# Nanobody substitutions against DNA ligase

Target, DNA ligase (possibly a single domain): MTVTIVSVSMKTESGDDYLFTYDRVEGPEEFVELVEKDLGDELAYVYSFDLNVLYSRIEQYEFEDALRNRIAEMEDGE

Starting nanobody, numbered sequentially rather than by an antibody scheme: QVQLVESGGGVVQPGRSLRLSCAASGFRRRPSIMGWYRQAPGKQRELVASIYTRHGRTNYADSVKGRFTISRDNSKNTMYLQMNSLKPEDTAVYYCAKRVRYLGEEPITYWGQGTQVTVSS

The predicted pose of the binder on its target:
Amino acid sequence: MTVTIVSVSMKTESGDDYLFTYDRVEGPEEFVELVEKDLGDELAYVYSFDLNVLYSRIEQYEFEDALRNRIAEMEDGE
Amino acid sequence: QVQLVESGGGVVQPGRSLRLSCAASGFRRRPSIMGWYRQAPGKQRELVASIYTRHGRTNYADSVKGRFTISRDNSKNTMYLQMNSLKPEDTAVYYCAKRVRYLGEEPITYWGQGTQVTVSS
Repeated sequence: MTVTIVSVSMKTESGDDYLFTYDRVEGPEEFVELVEKDLGDELAYVYSFDLNVLYSRIEQYEFEDALRNRIAEMEDGE
Repeated sequence: QVQLVESGGGVVQPGRSLRLSCAASGFRRRPSIMGWYRQAPGKQRELVASIYTRHGRTNYADSVKGRFTISRDNSKNTMYLQMNSLKPEDTAVYYCAKRVRYLGEEPITYWGQGTQVTVSS
């Protein structure tokens, strides 16, 4: 039974701040998919984020790394 | 080495059009914000228009809305400013700028050399 809760706060170049909380998160890849669904292309302009991960056997740094890697691989528009 | 090079400035009569270009080179393909700023003699540099390089969203100063259009050609890494219905108050040096901010870092703004636009009757 998955009970993991992930909260993320993000700051973007547009000047907006975002706070999302996701429950029953299966892992880092699903977490990143949920964030990208909510932010879309604005995710590419996040310059700072903080996470809080509760009730997970997966270490917080794995969620952080997954999000960081997705942001870093987003490139200029096609 | 990174570089921004503006072109397309000149002297024109009121009501005419000009198109400015800004060629960017040496930058990584990182999402950024590019823009045009202008500075008239004795005045502060002001934002004219900006564009997000990933999703193409734009912003305009109120004084140019409906007259100026910013656009970008990603394949050529070139940004444009189409300036229609030019007025004497548009006279200024126009600067290309690129603002880059990596995760966890402070923003860096790169500037071009500027190109003069003069609108006079």

Every structure and binding outcome here comes from a computed prediction, not a measurement.

## Trial 1: p.Arg54Asn

The CDR2 substitution p.Arg54Asn reduces predicted binding relative to the parent, meaning the best design so far, here the starting nanobody. Binder Arg54 lies against target Asp41, Tyr45 and Met74, forms a salt bridge with Asp41 and hydrogen-bonds to the Glu75 backbone. The variant cannot be placed reliably, but asparagine is plausibly too short to cover this patch.

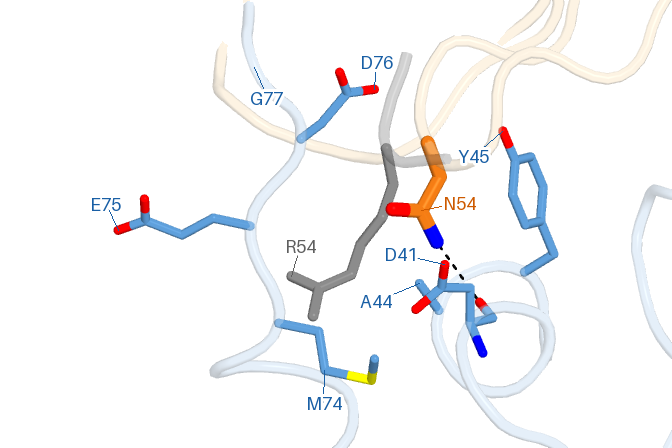
Binder p.Arg54Asn, with the old side chain gray, the new one orange, and target residues including Asp41, Tyr45 and Met74 blue. Only one of the repeated predictions is pictured each time, with dashes for its possible hydrogen bonds; the text goes by what most predictions agree on, which may be fewer bonds.

## Trial 2: p.Arg101Thr

In CDR3, p.Arg101Thr is predicted to be harmful. Binder Arg101 rests against target Glu13 and Tyr47 and pairs its charge with Glu13. The variant's binding mode is uncertain, though a short, neutral threonine presumably supplies neither the reach nor the charge.

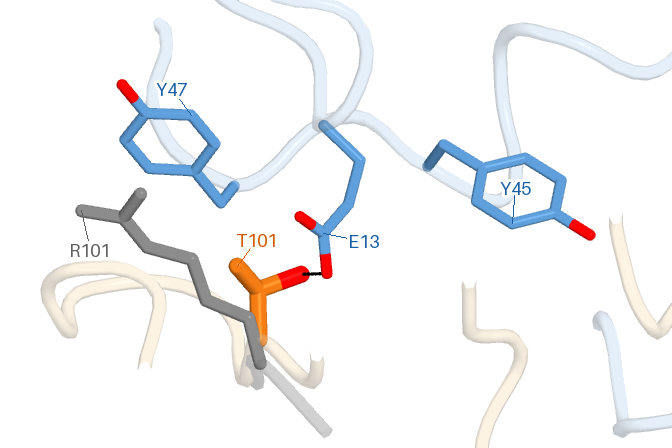
Binder p.Arg101Thr with target Glu13, Tyr45 and Tyr47.

## Trial 3: p.Arg54Tyr

Predicted binding is essentially unchanged by p.Arg54Tyr, and the parent is kept. Tyrosine gives up the salt bridge to target Asp41 but covers Ala44, Tyr45, Met74 and Glu75. Its backbone still bonds to target Tyr45, while that of binder Ser32 no longer does. Set beside asparagine, this suggests that bulk matters more than charge here. Removing a positive charge near target Arg70 may also offset the losses.

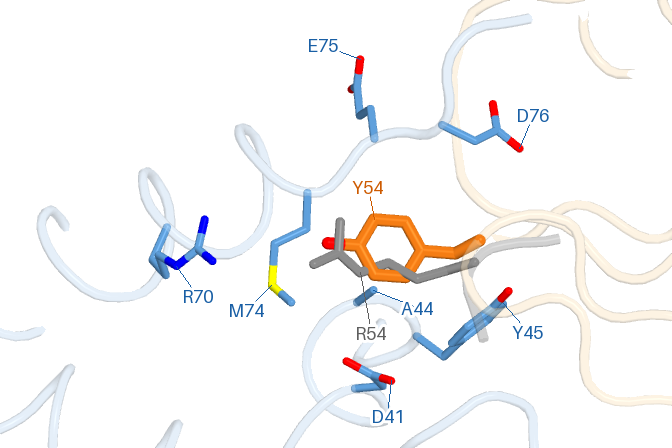
Binder p.Arg54Tyr with target Asp41, Tyr45, Arg70 and Met74.

## Trial 4: p.Arg30Tyr

With p.Arg30Tyr in CDR1, predicted binding is weaker. Binder Arg30 hydrogen-bonds to the backbone of target Ala44 and Ile71. No dependable model of the variant complex emerges, so a poor fit of the rigid ring is only a possible explanation.

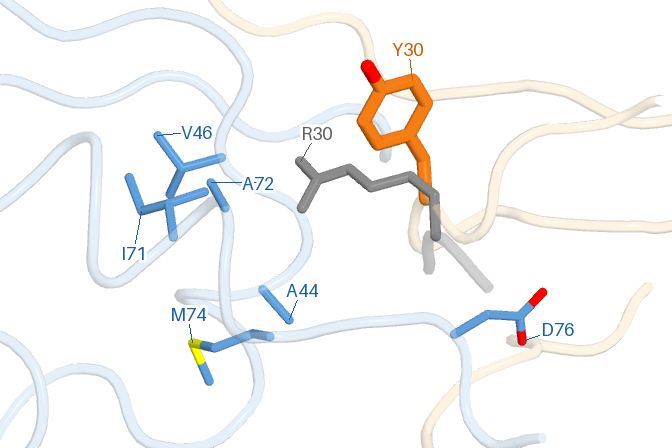
Binder p.Arg30Tyr with target Ala44, Ile71 and Asp76.

## Trial 5: p.Pro31Ala

The substitution p.Pro31Ala is predicted to be harmless, but is not carried forward. In CDR1, Pro31 nestles against target Ala44, Tyr45, Met74 and Glu75. Alanine retains only Tyr45, and binder Arg30 loses its bond to target Ile71. The contacts do not explain why these losses cost so little.

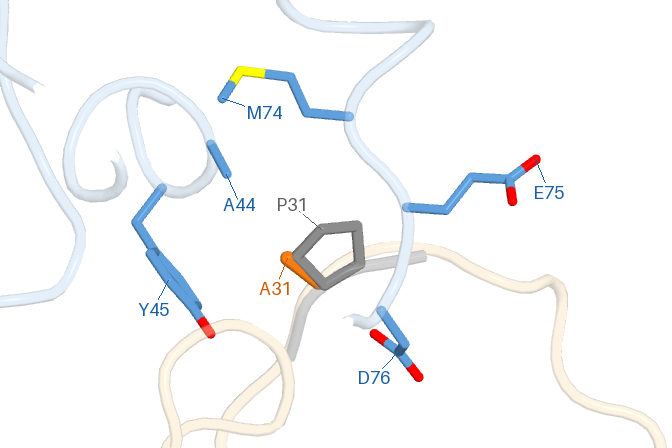
Binder p.Pro31Ala with target Ala44, Tyr45, Met74 and Glu75.

## Trial 6: p.Arg29Gly and p.Arg54Tyr

Together, p.Arg29Gly and p.Arg54Tyr leave predicted binding about the same, so the parent stays. In CDR1, Arg29 lies along target Glu75, forms a salt bridge with it and bonds to the Asp76 backbone, whereas glycine only grazes Glu75. Binder Tyr54 again trades the Asp41 salt bridge for packing across target Ala44, Tyr45, Met74 and Glu75, and binder Arg30 loses its bond to target Ile71. The charges at binder positions 29 and 54 thus appear dispensable.

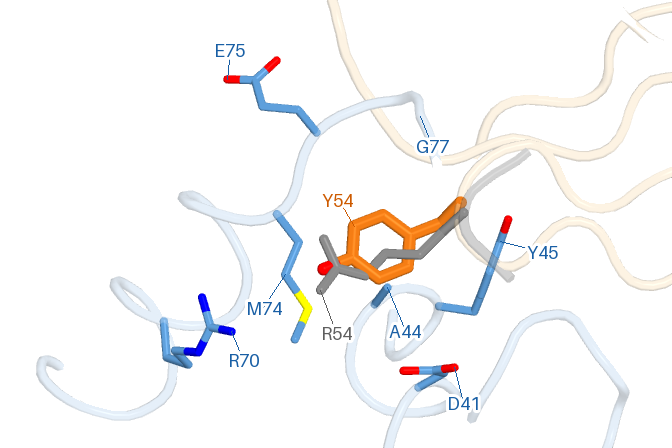
Binder p.Arg54Tyr with target Ala44, Tyr45, Met74 and Glu75.

## Trial 7: p.Arg30Leu

Predicted binding holds roughly steady with p.Arg30Leu, which is not adopted. Leucine cannot make arginine's bonds to target Ala44 and Ile71, and merely brushes Asp76. Elsewhere, binder Ile33 gains packing against target Glu13 and Ser14 and a backbone hydrogen bond to Glu13. Binder Pro31 and His55 lose their packing against target Met74 and Tyr45, respectively, and binder Arg54 is no longer close to target Arg70. These shifts may balance out, in a way that the larger tyrosine perhaps does not allow.

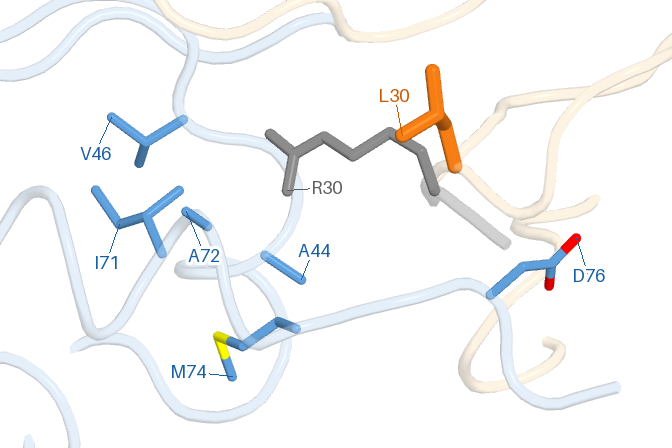
Binder p.Arg30Leu with target Ala44, Ile71 and Asp76.

## Trial 8: p.Arg29Phe

Introducing p.Arg29Phe weakens predicted binding. Phenylalanine cannot reproduce arginine's polar side-chain contacts with target Glu75 and Asp76, and the variant's placement is unresolved. Since glycine is tolerated alongside p.Arg54Tyr, the likelier problem is a bulky hydrophobic ring beside this acidic stretch, rather than the lost charge.

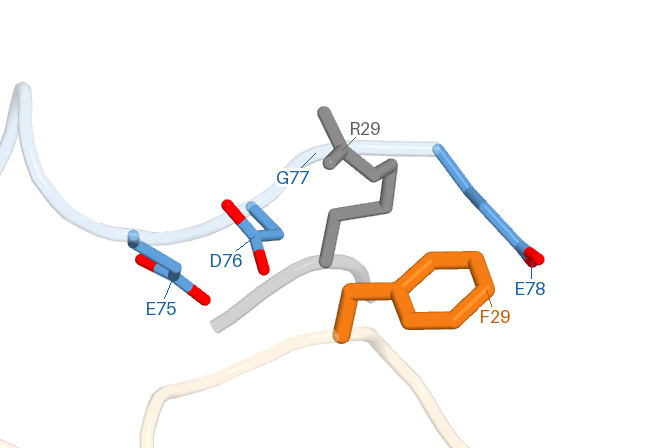
Binder p.Arg29Phe with target Glu75, Asp76, Gly77 and Glu78.

## Trial 9: p.Arg101Lys

The substitution p.Arg101Lys is predicted to be harmful. Lysine keeps the positive charge that arginine offers target Glu13, yet the complex cannot be modelled with confidence. Taken with threonine, this suggests that arginine's flat guanidinium group matters, because it can pair with Glu13 while the side chain rests on target Tyr47.

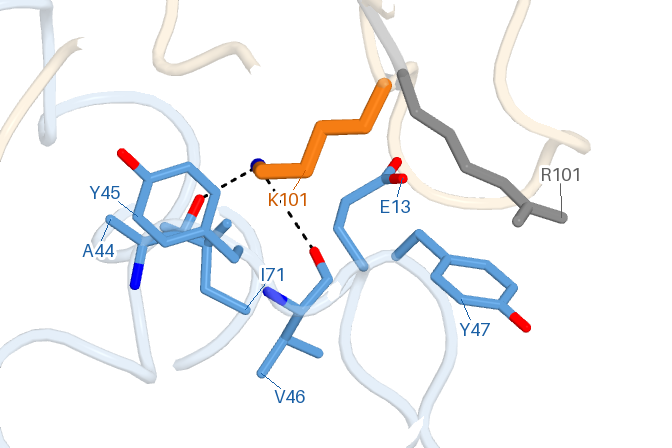
Binder p.Arg101Lys with target Glu13, Tyr45 and Tyr47.

## Trial 10: p.Thr53Asn and p.Leu103Tyr

Combining p.Thr53Asn with p.Leu103Tyr reduces predicted binding. In CDR2, Thr53 hydrogen-bonds to target Asp76 and, through its backbone, to Tyr45. In CDR3, Leu103 sits against target Val46, Tyr47, Phe49 and Arg68. Disturbed hydrogen bonds or crowding of this largely hydrophobic patch could be responsible, but the variant's contacts are uncertain and neither substitution is tested alone.

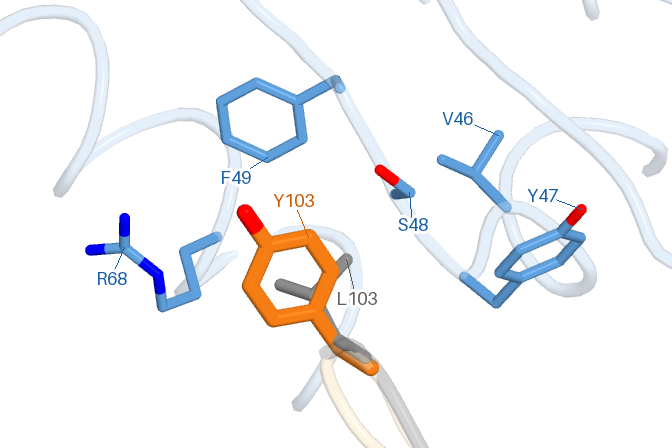
Binder p.Leu103Tyr with target Val46, Tyr47, Phe49 and Arg68.

## Trial 11: p.Arg30Lys and p.Arg101Trp

Predicted binding is weaker with p.Arg30Lys and p.Arg101Trp. The pair replaces the arginine that bonds to target Ala44 and Ile71 and the one that engages Glu13 and Tyr47, and no trustworthy arrangement results. Losing binder Arg101 could suffice, judging by threonine and lysine there, but the effects cannot be separated.

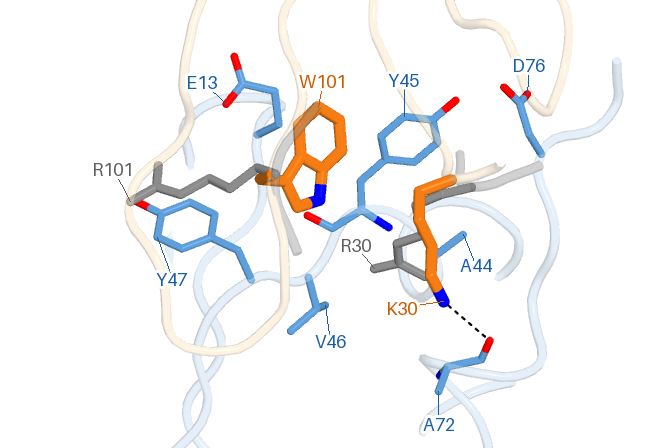
Binder p.Arg30Lys and p.Arg101Trp with target Glu13, Ala44, Tyr47 and Asp76.

## Trial 12: p.Arg29Gly

On its own, p.Arg29Gly is predicted to be harmless, and the parent is retained. The packing and salt bridge with target Glu75 disappear, while glycine makes a main-chain hydrogen bond with the Asp76 backbone. This supports the inference that binder position 29 does without a side chain more easily than it accepts phenylalanine.

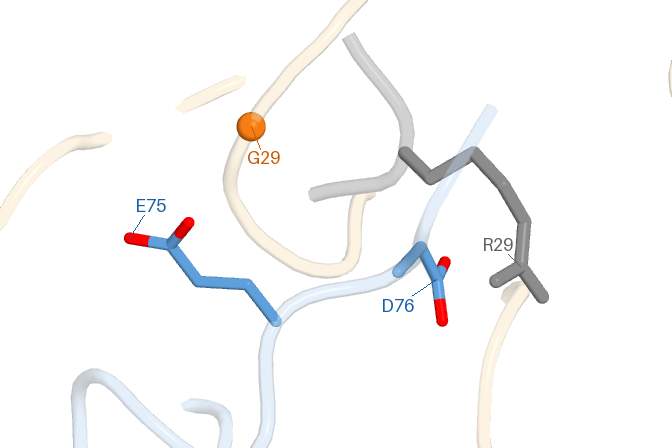
Binder p.Arg29Gly with target Glu75 and Asp76, the parent overlaid on the variant's pose.

## Trial 13: p.Tyr52Val and p.Thr53Arg

The CDR2 pair p.Tyr52Val and p.Thr53Arg lowers predicted binding. Binder Tyr52 leans on target Tyr45, and binder Thr53 bonds to Tyr45 and Asp76. The variant has no well-defined position on the target. Valine may lose the aromatic packing, or arginine may be too large; both pairs that replace Thr53 fare worse, but neither isolates it.

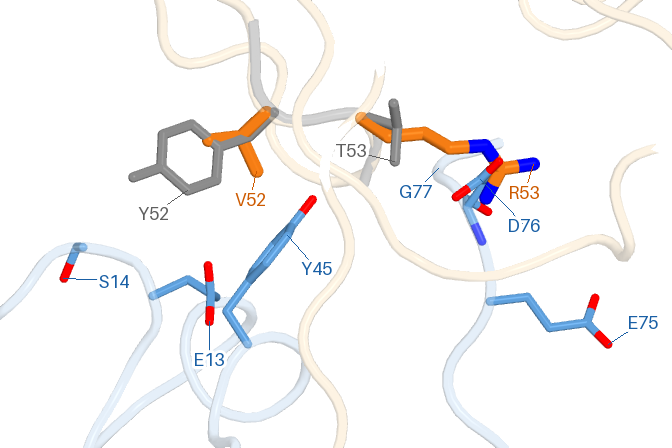
Binder p.Tyr52Val and p.Thr53Arg, overlaid on the parent's pose, with target Glu13, Tyr45 and Asp76.

## Trial 14: p.Gly104Asp

In CDR3, p.Gly104Asp improves predicted binding, and the variant becomes the parent. Glycine and aspartate make the same main-chain hydrogen bond with the backbone of target Tyr47, so the contacts do not explain the gain. Aspartate might restrain the loop or be attracted to nearby target Arg68, although this model shows no steady salt bridge between them.

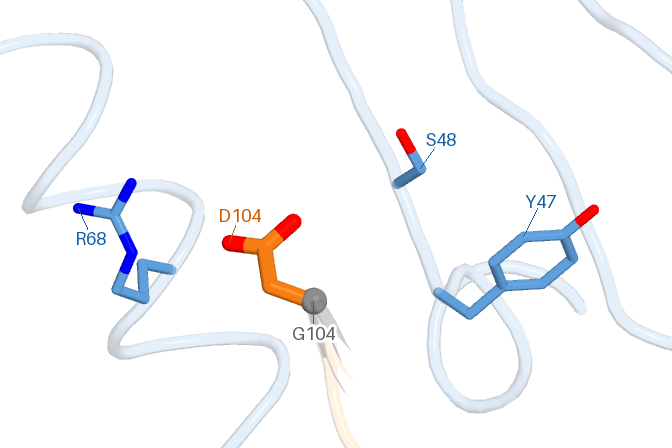
Binder p.Gly104Asp with target Tyr47, Ser48 and Arg68.

## Trial 15: p.Ser32Ile and p.Lys98Arg

With p.Ser32Ile and p.Lys98Arg, predicted binding is far weaker than that of the Asp104 parent. In CDR1, Ser32 bonds through its backbone to target Tyr45, while Lys98 in CDR3 has no consistent target contact. The variant cannot be positioned reliably. Either larger side chain might distort the binding loops, and the blame cannot be assigned.

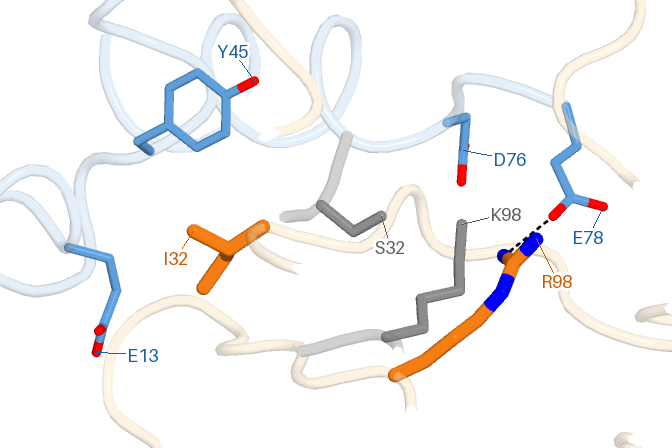
Binder p.Ser32Ile and p.Lys98Arg with target Glu13, Tyr45, Asp76 and Glu78.

## Trial 16: p.Arg28Thr

The CDR1 substitution p.Arg28Thr is predicted to be helpful and joins Asp104 in the parent. Neither arginine nor threonine touches the target consistently, so direct contacts offer no explanation. One possibility is less repulsion within a loop that also carries binder Arg29 and Arg30.

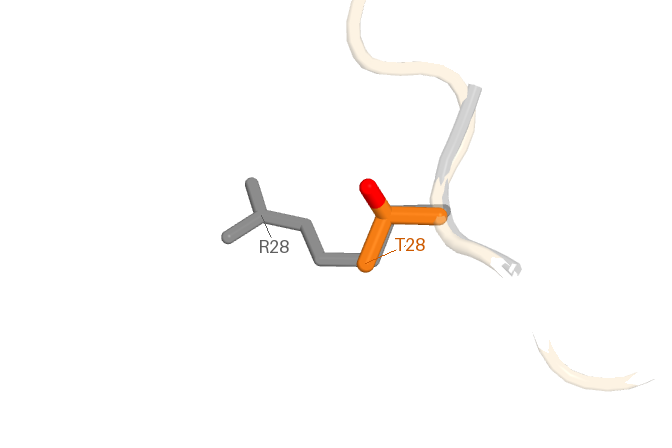
Binder p.Arg28Thr, with no target residue near enough to be drawn.

## Trial 17: p.His55Gly and p.Leu103Val

Predicted binding is stronger with p.His55Gly and p.Leu103Val, and both are kept. In CDR2, His55 rests against target Asp41, whereas glycine only skims Asp41, Gly77 and Glu78. Binder Val103 keeps leucine's packing with target Tyr47 and Phe49 but exchanges Val46 and Arg68 for Ile71. Binder Asp104 now forms a salt bridge with target Arg68, while binder Ser32 loses its bond to target Tyr45. The smaller valine may free Arg68 to meet the aspartate, but neither substitution can be credited alone.

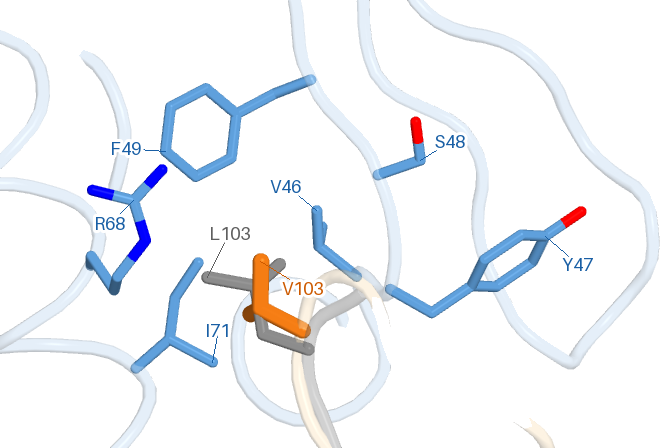
Binder p.Leu103Val with target Tyr47, Phe49, Arg68 and Ile71.

## The design with p.Arg28Thr, p.His55Gly, p.Leu103Val and p.Gly104Asp

The best design overall carries these four substitutions. Its predicted binding is far stronger than the starting nanobody's, and its interface is modelled with confidence.

Final sequence: QVQLVESGGGVVQPGRSLRLSCAASGFTRRPSIMGWYRQAPGKQRELVASIYTRGGRTNYADSVKGRFTISRDNSKNTMYLQMNSLKPEDTAVYYCAKRVRYVDEEPITYWGQGTQVTVSS

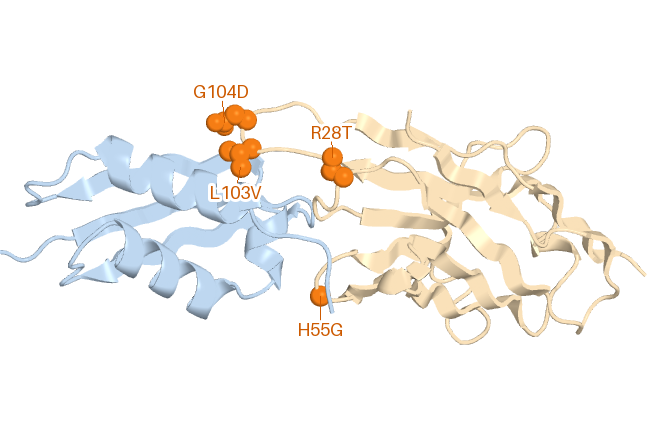
The whole final complex, with the target pale blue, the binder pale orange and the side chains that differ from the start as orange spheres.

## What this target wants from a binder

The predictions favor a binder that meets the target's acidic residues with arginines while packing around target Tyr45 and Tyr47. Binder Arg101, against target Glu13 and Tyr47, is the clearest requirement, as even lysine does not replace it. Binder position 54 appears to need a large side chain over target Tyr45 and Met74, with arginine or tyrosine serving. Binder Arg57, Arg72 and Arg99 pair with target Glu42, Asp76 and Glu13, respectively, though no trial tests them.

In CDR3, the models favor a compact hydrophobic residue at 103, against target Tyr47, Phe49 and Ile71, and aspartate at 104 near target Arg68. Binder Val103 is supported only together with Gly55, while Thr28 is favored without steady target contact.

Binder positions 29, 30 and 31 tolerate glycine, leucine and alanine, respectively. The predictions argue against phenylalanine at 29, tyrosine at 30, asparagine at 54 and every tested replacement of Arg101. They also disfavor the pairs Asn53 with Tyr103, Val52 with Arg53 and, most strongly, Ile32 with Arg98.